# Editing a nanobody against MsrA

The target is peptide methionine sulfoxide reductase MsrA from Methanococcus maripaludis.

Target sequence: MTNTETAVFGMGCFWSAEELFRKINGVISTEVGFMGGNIKNPTYGQVCRGRSGHIEVVNIIYNPKILKYDDLLELFWNNHDPTTPNRQGWDVGEQYSSHIFYFTEEQKLLAEKSFEKIQKNSELKIVTAIRKASDFFPAEEYHQKYFMKKNNCILNF

Starting nanobody, numbered sequentially along the chain: DVQLVESGGGLVHPGGSLRLSCAASGRTSDIKAMGWFRQAPGKDREFVAAISWSGRITYYADSVQGRFTISRDNDKNSVYLQMNSLKPEDTAVYYCAAANTLRLGYIEEYADYWGRGTQVTVSS

A model of the two together, with the target as the first chain:
């Protein structure tokens, strides 16, 4: 039996985030959804109206014998803009905020160390929130693996 | 600057195997990822596979998943693409690419350096 670990990131549109990670060798599964807010079982529409507190996230289950959490952090930092509060590019709203949701103390320490490294090399303030993981609410099936199903990304870059 | 030189292309029957190599030279200290793209006649260039400089992060286009394996050797300046179970659809010029950032699914606009390509032909 192979042990698995979980990582959760908010890095803008969760369609793009899922497409990024689902292709990585060692990633077992991805699921898109919401975390960090106060509405249980939110719909996409409820989150998009704002002020729910929920962040669009990708939930990543991975094989720690193949990938390290630091590898996933490297992908996280290099594949979105962590300097723009409450948005990612043209996607404006708190749900698109840069977030690392950690499950373990080791993940927290690794995330904080990576943040310090990125901030040291950035002239702009890194605004990524590092928060303890909370309940994950899957988005509707229509949103899962969107680019695999549709072969398109709707990005405002 | 960085120079990339591909080798290992050739003619092979369907179901056969080839191993492509890409040697990087020059100012390689900033490279974070290397990979392979391909272009068949009359088609757009498409992503094939990529590997991080550490060697731990690999990823593949859906069309080659399970048939192709990207790897690096211990000298850190070469990348290989092992291509098994080759199909006529794999016929293309294969280009090595490198980037100073780790970005998934290398799009032409994100790669910083390109090789000149090596021809792979799969035919009966």
């Amino acid at each position: 039996m192979t042990n698995t670990e979980t990582a959760v990131f908010g890095m803008g549109c969760f369609w793009s985030a899922e497409e990024l990670f689902r292709k990585i060798n060692g990633v077992i599964s991805t699921e898109v959804g919401f975390m960090g807010g106060n509405i249980k079982n939110p719909t996409y529409g409820q989150v998009c109206r704002g002020r729910s507190g929920h962040i669009e996230v990708v939930n990543i289950i991975y094989n720690p014998k193949i990938l390290k959490y630091d590898d996933l952090l490297e992908l996280f930092w290099n594949n979105h803009d962590p300097t723009t509060p409450n948005r990612q590019g043209w996607d404006v709203g708190e749900q698109y905020s840069s977030h690392i949701f950690y499950f373990t103390e080791e993940q927290k320490l690794l995330a904080e160390k990576s943040f310090e490294k990125i901030q040291k090399n950035s002239e702009l303030k890194i605004v990524t929130a590092i928060r303890k993981a909370s309940d994950f609410f899957p988005a509707e099936e229509y949103h899962q693996k969107y680019f695999m199903k549709k072969n398109n990304c709707i990005l405002n870059f | 600057d960085v120079q990339l030189v591909e080798s290992g292309g050739g003619l092979v029957h369907p179901g056969g195997s080839l191993r492509l190599s890409c040697a990087a030279s020059g100012r390689t200290s900033d490279i974070k990822a290397m990979g392979w793209f391909r272009q068949a006649p009359g088609k757009d260039r498409e992503f094939v596979a990529a590997i991080s400089w550490s060697g731990r992060i690999t990823y593949y286009a859906d069309s080659v998943q399970g048939r192709f394996t990207i790897s690096r050797d211990n000298d850190k300046n070469s990348v290989y693409l092992q291509m098994n179970s080759l199909k006529p659809e794999d016929t293309a010029v294969y280009y090595c690419a490198a980037a100073n950032t780790l970005r998934l699914g290398y799009i032409e606009e994100y790669a910083d350096y390109w090789g000149r390509g090596t021809q792979v032909t799969v035919s009966s």

All structures and effects described here are computed predictions, not experimental measurements.

## CDR2 and the target's K23 to N25 stretch

Problem: How does the nanobody respond to T58I+Y59T, two edits in CDR2?

Solution: The pair is predicted to be helpful and becomes the parent sequence. Binder I58 keeps the backbone hydrogen bond to target N25 and adds side-chain packing against it. Y59 rested on target K23 and I24, whereas the smaller T59 still touches I24 and hydrogen-bonds to the K23 backbone. Binder R56 also loses its proximity to the like-charged target K68. Either edit could supply the gain.

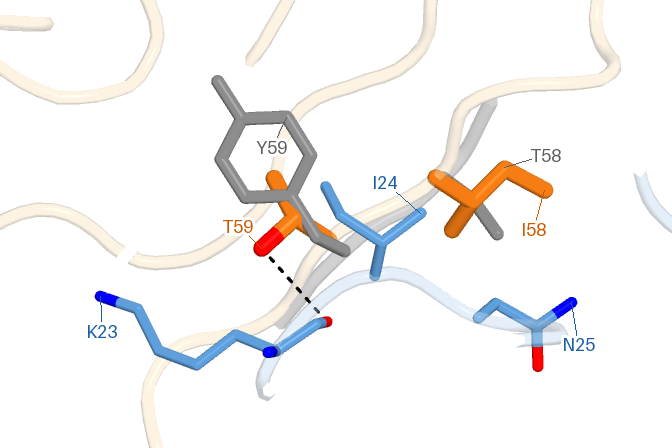
T58I+Y59T beside target K23, I24 and N25, with old side chains in gray, new ones in orange and target residues in blue. In every panel, a dashed line is a polar contact in that particular model; the discussion ignores those that don't recur across predictions.

Problem: What follows from T59Y+R103N, which restores the CDR2 tyrosine and changes a CDR3 arginine?

Solution: This variant is predicted to be very harmful, so the parent sequence stays. Tyrosine lies against target K23 and I24 but gives up the hydrogen bond to the K23 backbone. Binder position 103 only grazes target N78 and N79 with either side chain. The lost bond is the likelier cause, though the edits are not separated.

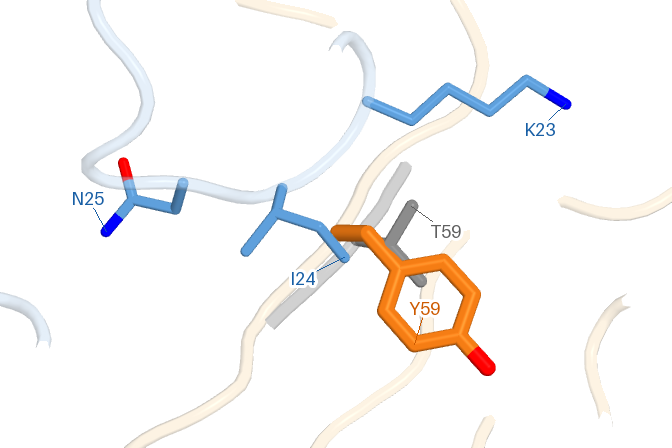
T59Y with target K23, I24 and N25.

## CDR3 and the surface around target N79

Problem: What does a long side chain in place of a CDR3 glycine, G105M, do?

Solution: G105M is predicted to be helpful and is carried forward. Glycine offered only a backbone hydrogen bond to target N79. Methionine keeps it and also packs against N79 and the target's helical S16 and L20. Its flexible, nonpolar side chain probably covers surface that glycine left bare.

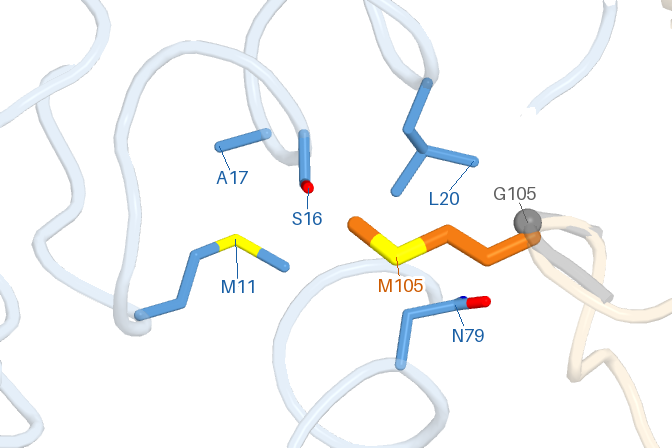
G105M with target M11, S16, A17, L20 and N79.

Problem: How do two serines in CDR3, L102S+R103S, fare?

Solution: They are predicted to be strongly harmful and are dropped. Binder L102 packed on target E74 and N78, with a backbone hydrogen bond to N79. Serine merely brushes the first two and loses the bond, while S103 has no steady contact. Binder L104 also loses its hold on target L75 and N79, and M105 leaves target S16. Leucine's bulk may help seat the whole loop, but both edits could contribute.

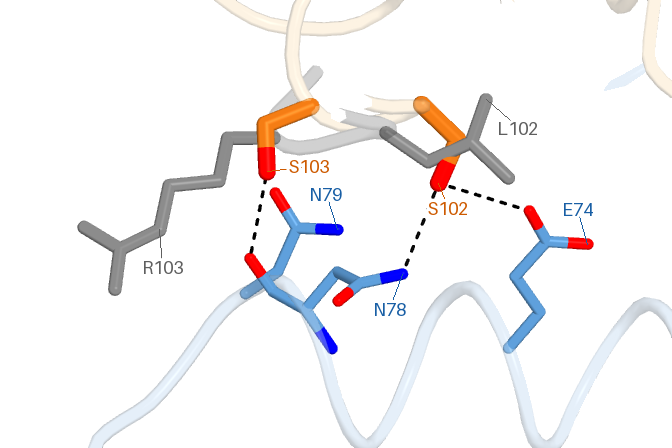
L102S+R103S with target E74, N78 and N79.

## The CDR2 contacts near target D71 and N25

Problem: What is the effect of R56Q+I58Y in CDR2 together with R103N?

Solution: The prediction is that this combination is very harmful, and it is not kept. Binder R56 packed against target D71 and formed a salt bridge with it. Uncharged glutamine loses both and instead makes a backbone hydrogen bond with target N25. Y58 adds another bond to N25, and N103 bonds to the backbone of target N78. The new hydrogen bonds apparently cannot make up for the lost charge pair.

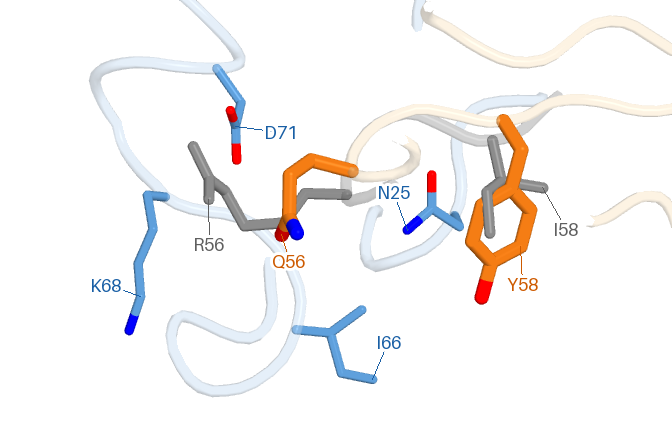
R56Q+I58Y with target N25, I66, K68 and D71.

Problem: What happens with R56K+I58A in CDR2 plus Y106V in CDR3?

Solution: A strongly harmful effect is predicted, leaving the parent sequence in place. The variant cannot be placed reliably on the target, so its contacts are unknown. Lysine keeps the charge but lacks arginine's broad hydrogen-bonding group for target D71, and alanine offers target N25 little to pack against. Binder Y106 had no steady contact. No one edit can be blamed.

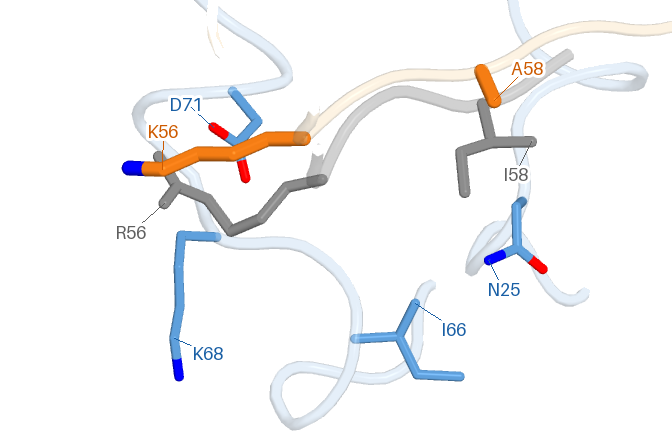
R56K+I58A with target N25, I66, K68 and D71.

## CDR3 near target N78 and beyond

Problem: Does removing one methyl group from CDR3, as T101S does, matter?

Solution: T101S is predicted to be very harmful and is set aside. Threonine only skimmed target N78, and serine has no steady contact. The larger changes lie nearby: binder L104 and M105 lose their backbone hydrogen bonds to target N79, and M105 leaves target S16. New packing of binder T59 on target K23 and binder Y106 on target L20 does not compensate. In this parent sequence, threonine may support the loop's shape.

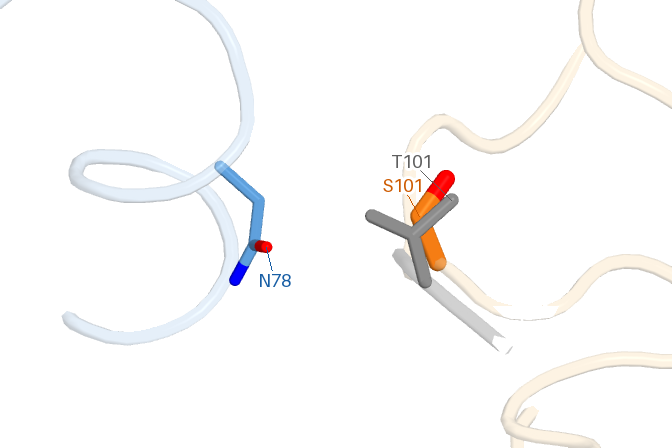
T101S with target N78.

Problem: What does R103N do by itself?

Solution: It is predicted to be harmless, with no clear gain, and is not adopted. Asparagine replaces arginine's glancing contact with target N78 and N79 by a hydrogen bond to the N78 backbone. This suggests that the other edits drive the losses in the earlier variants containing R103N.

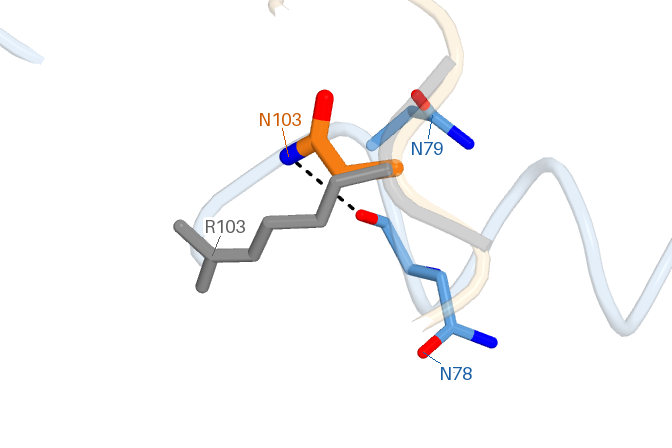
R103N with target N78 and N79.

Problem: How does a charge reversal late in CDR3, D112R, turn out?

Solution: This edit is predicted to be neutral, and the parent sequence is unchanged. Neither aspartate nor arginine holds a steady target contact here, which probably explains why either charge is tolerated.

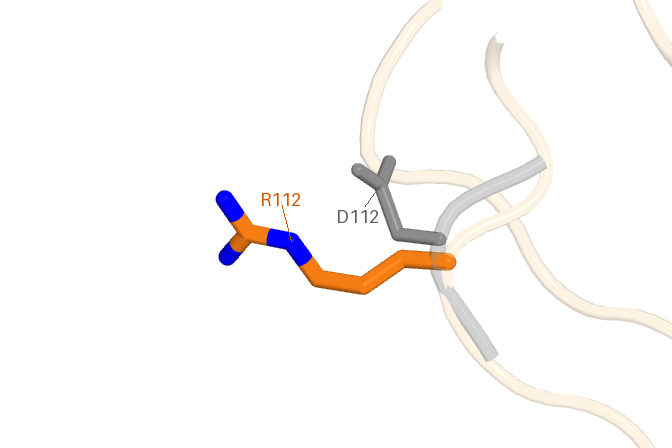
D112R, with no target residue near enough to be drawn.

Problem: What results from combining T101S+R103N?

Solution: Together they are predicted to be harmless, though no better, and neither is kept. Binder S101 again lacks a steady contact, while N103 bonds to the backbone of target N78. The neighboring bonds to target N79 survive this time. N103 may steady the loop enough to offset serine, so the cost of an edit can depend on its neighbors.

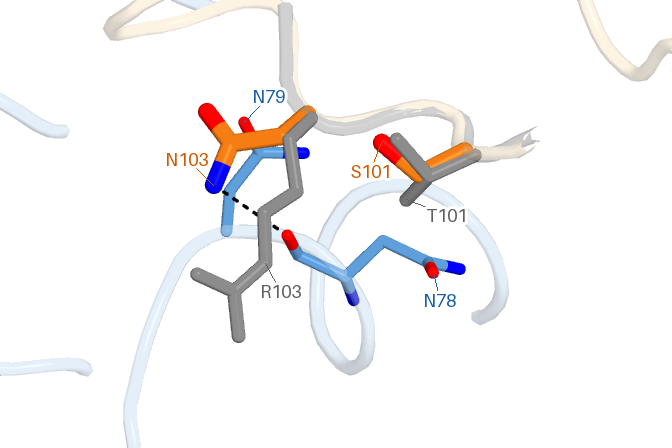
T101S+R103N with target N78 and N79.

## Across CDR2 and CDR3

Problem: How do two aromatic residues in CDR2 and a threonine in CDR3, R56Y+I58W+M105T, perform?

Solution: The variant is predicted to be severely harmful and is discarded. No reliable binding arrangement emerges, so any explanation is tentative. Tyrosine cannot form a salt bridge with target D71, tryptophan may crowd target N25, and threonine has less reach than methionine toward target S16 and L20.

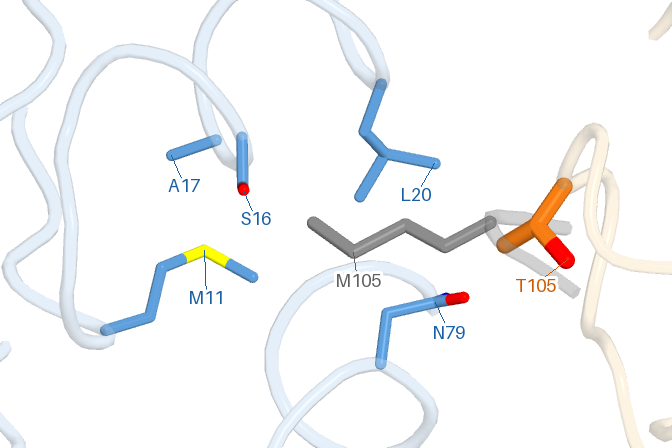
M105T with target M11, S16, A17, L20 and N79.

Problem: What comes of three CDR3 edits, R103N+Y106N+D112R?

Solution: The set is predicted to be helpful and forms the new parent sequence. Binder position 103 still only grazes target N78 and N79, and positions 106 and 112 have no steady contact before or after. The unedited binder T101, however, gains a hydrogen bond to target N78, hinting at an indirect effect on the loop. Y106N is never tested alone, so it cannot take the credit.

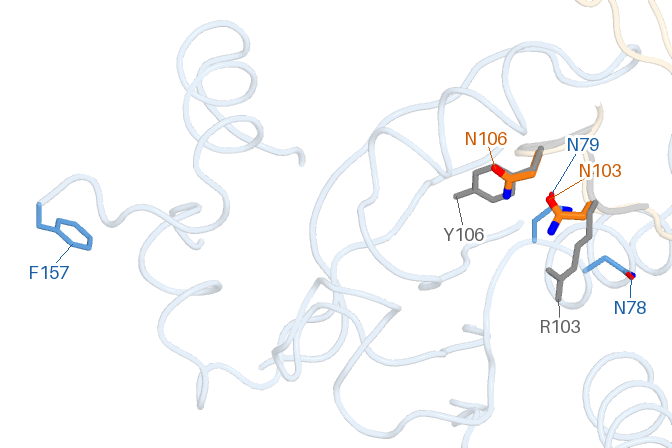
R103N+Y106N with target N78, N79 and F157.

Problem: What if CDR2 returns to its starting residues through I58T+T59Y?

Solution: The reversal is predicted to be harmful, and I58 and T59 stay. Binder T58 keeps the backbone bond to target N25 but loses the packing. Y59 spreads over target L20, K23 and I24, yet forfeits threonine's hydrogen bond to K23. Even with a new backbone bond from binder Y60 to K23, the broader contact seems a poor trade.

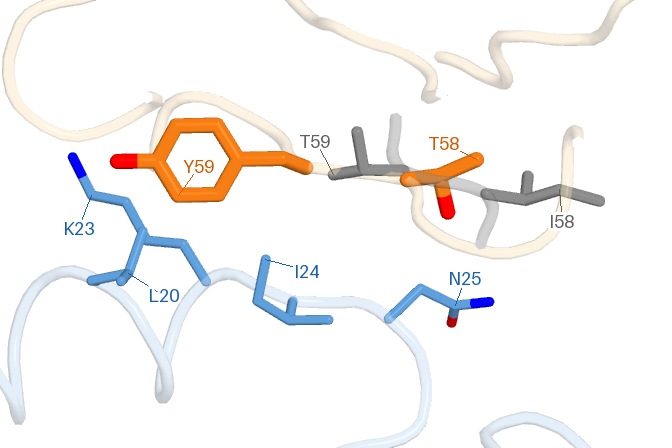
I58T+T59Y with target L20, K23, I24 and N25.

Problem: What does adding a methyl group to CDR2 with G55A change?

Solution: G55A is predicted to be harmless but brings no benefit, so glycine stays. Neither residue touches the target steadily, and the loop seems to have room for the methyl group.

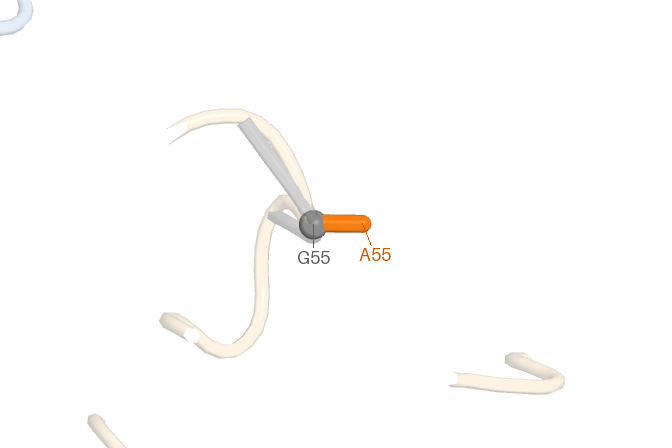
G55A, with no target residue close enough to show.

Problem: How does I58L, which moves the branch in a CDR2 side chain, compare?

Solution: The swap is predicted to be neutral and is not taken up. Leucine loses the packing against target N25 but preserves the backbone hydrogen bond. That packing therefore looks dispensable, which points to position 59 as the likelier source of the earlier CDR2 gain.

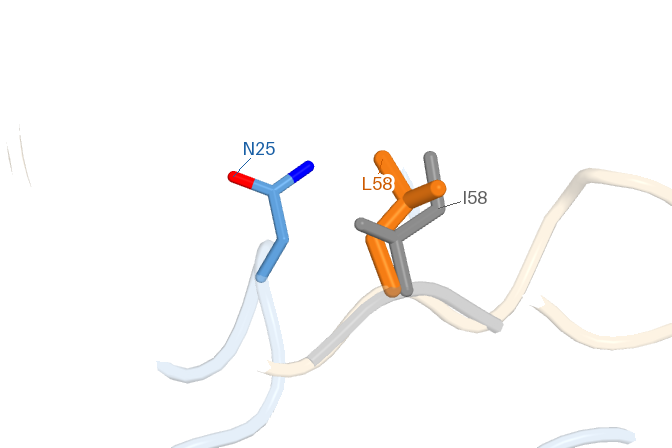
I58L with target N25.

Problem: What is the result of T59I in CDR2 with T101A+L104V in CDR3?

Solution: These edits are predicted to be very harmful and are rejected. Binder I59 and A101 pack on target I24 and N78, respectively, but lack the hydroxyls that bonded to target K23 and N78. V104 keeps its backbone bond to target N79 while moving from target L75 to L20. Binder I58 loses its packing, and framework D62 loses its salt bridge with target R22. A new bond from binder S54 to target D71 and less repulsion between D62 and target E19 apparently do not offset these losses.

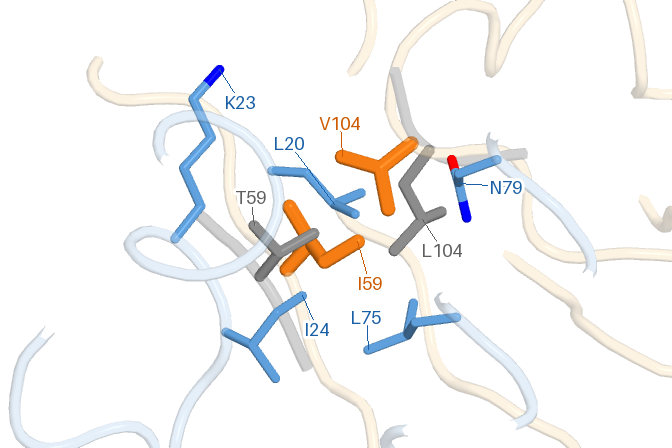
T59I+L104V with target L20, K23, I24, L75 and N79.

Problem: How does CDR3 respond to T101F+N103S?

Solution: The pair is predicted to be strongly harmful, and the parent sequence stands. Phenylalanine packs on target N78 in place of threonine's hydrogen bond, and binder L102 loses its own packing there. S103 gains a hydrogen bond to target N79. The bulky ring may displace L102, although its effect is not isolated.

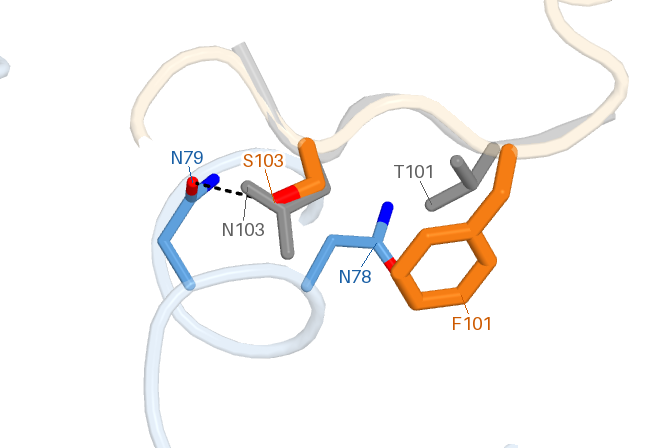
T101F+N103S with target N78 and N79.

## What this target wants from a binder

The best design carries T58I+Y59T+R103N+G105M+Y106N+D112R. It is predicted to be far better than the starting nanobody, with a confidently modelled interface.

Final sequence: DVQLVESGGGLVHPGGSLRLSCAASGRTSDIKAMGWFRQAPGKDREFVAAISWSGRIITYADSVQGRFTISRDNDKNSVYLQMNSLKPEDTAVYYCAAANTLNLMNIEEYARYWGRGTQVTVSS

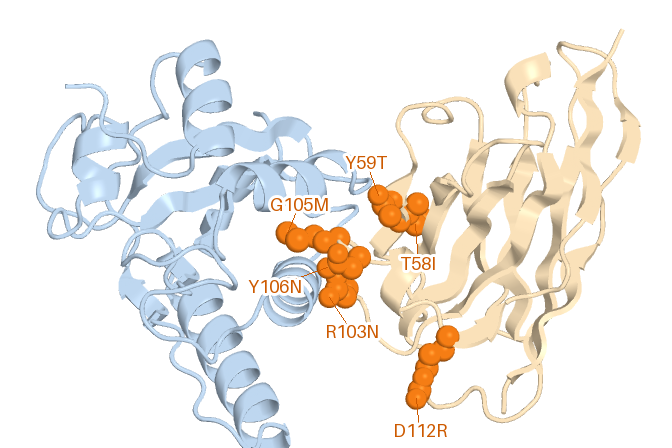
The final complex, with the target in pale blue, the binder in pale orange and side chains that differ from the start as orange spheres.

In CDR2, the predictions favor arginine at 56 for the salt bridge with target D71, despite nearby target K68, and threonine at 59 for its hydrogen bond to the target K23 backbone. Position 58 bonds to target N25 through its backbone and accepts isoleucine or leucine. Two unedited binder residues add support: I57 packs on target I24, D71 and L75, and D62 pairs with target R22.

In CDR3, they favor threonine at 101 beside target N78, and nonpolar side chains at 102, 104 and 105. Binder L102 covers target E74 and N78, L104 covers target L75, and M105 reaches target S16 and L20, while all three make backbone hydrogen bonds to target N79. Binder positions 55 and 112 tolerate the edits tried, and 103 accepts arginine or asparagine.

The predictions argue against replacing R56, shrinking L102, or trading the hydroxyls at 59 and 101 for packing alone, though this evidence comes from combined edits. They favor preserving the salt bridges and the backbone bonds to target N79 over simply adding contacts.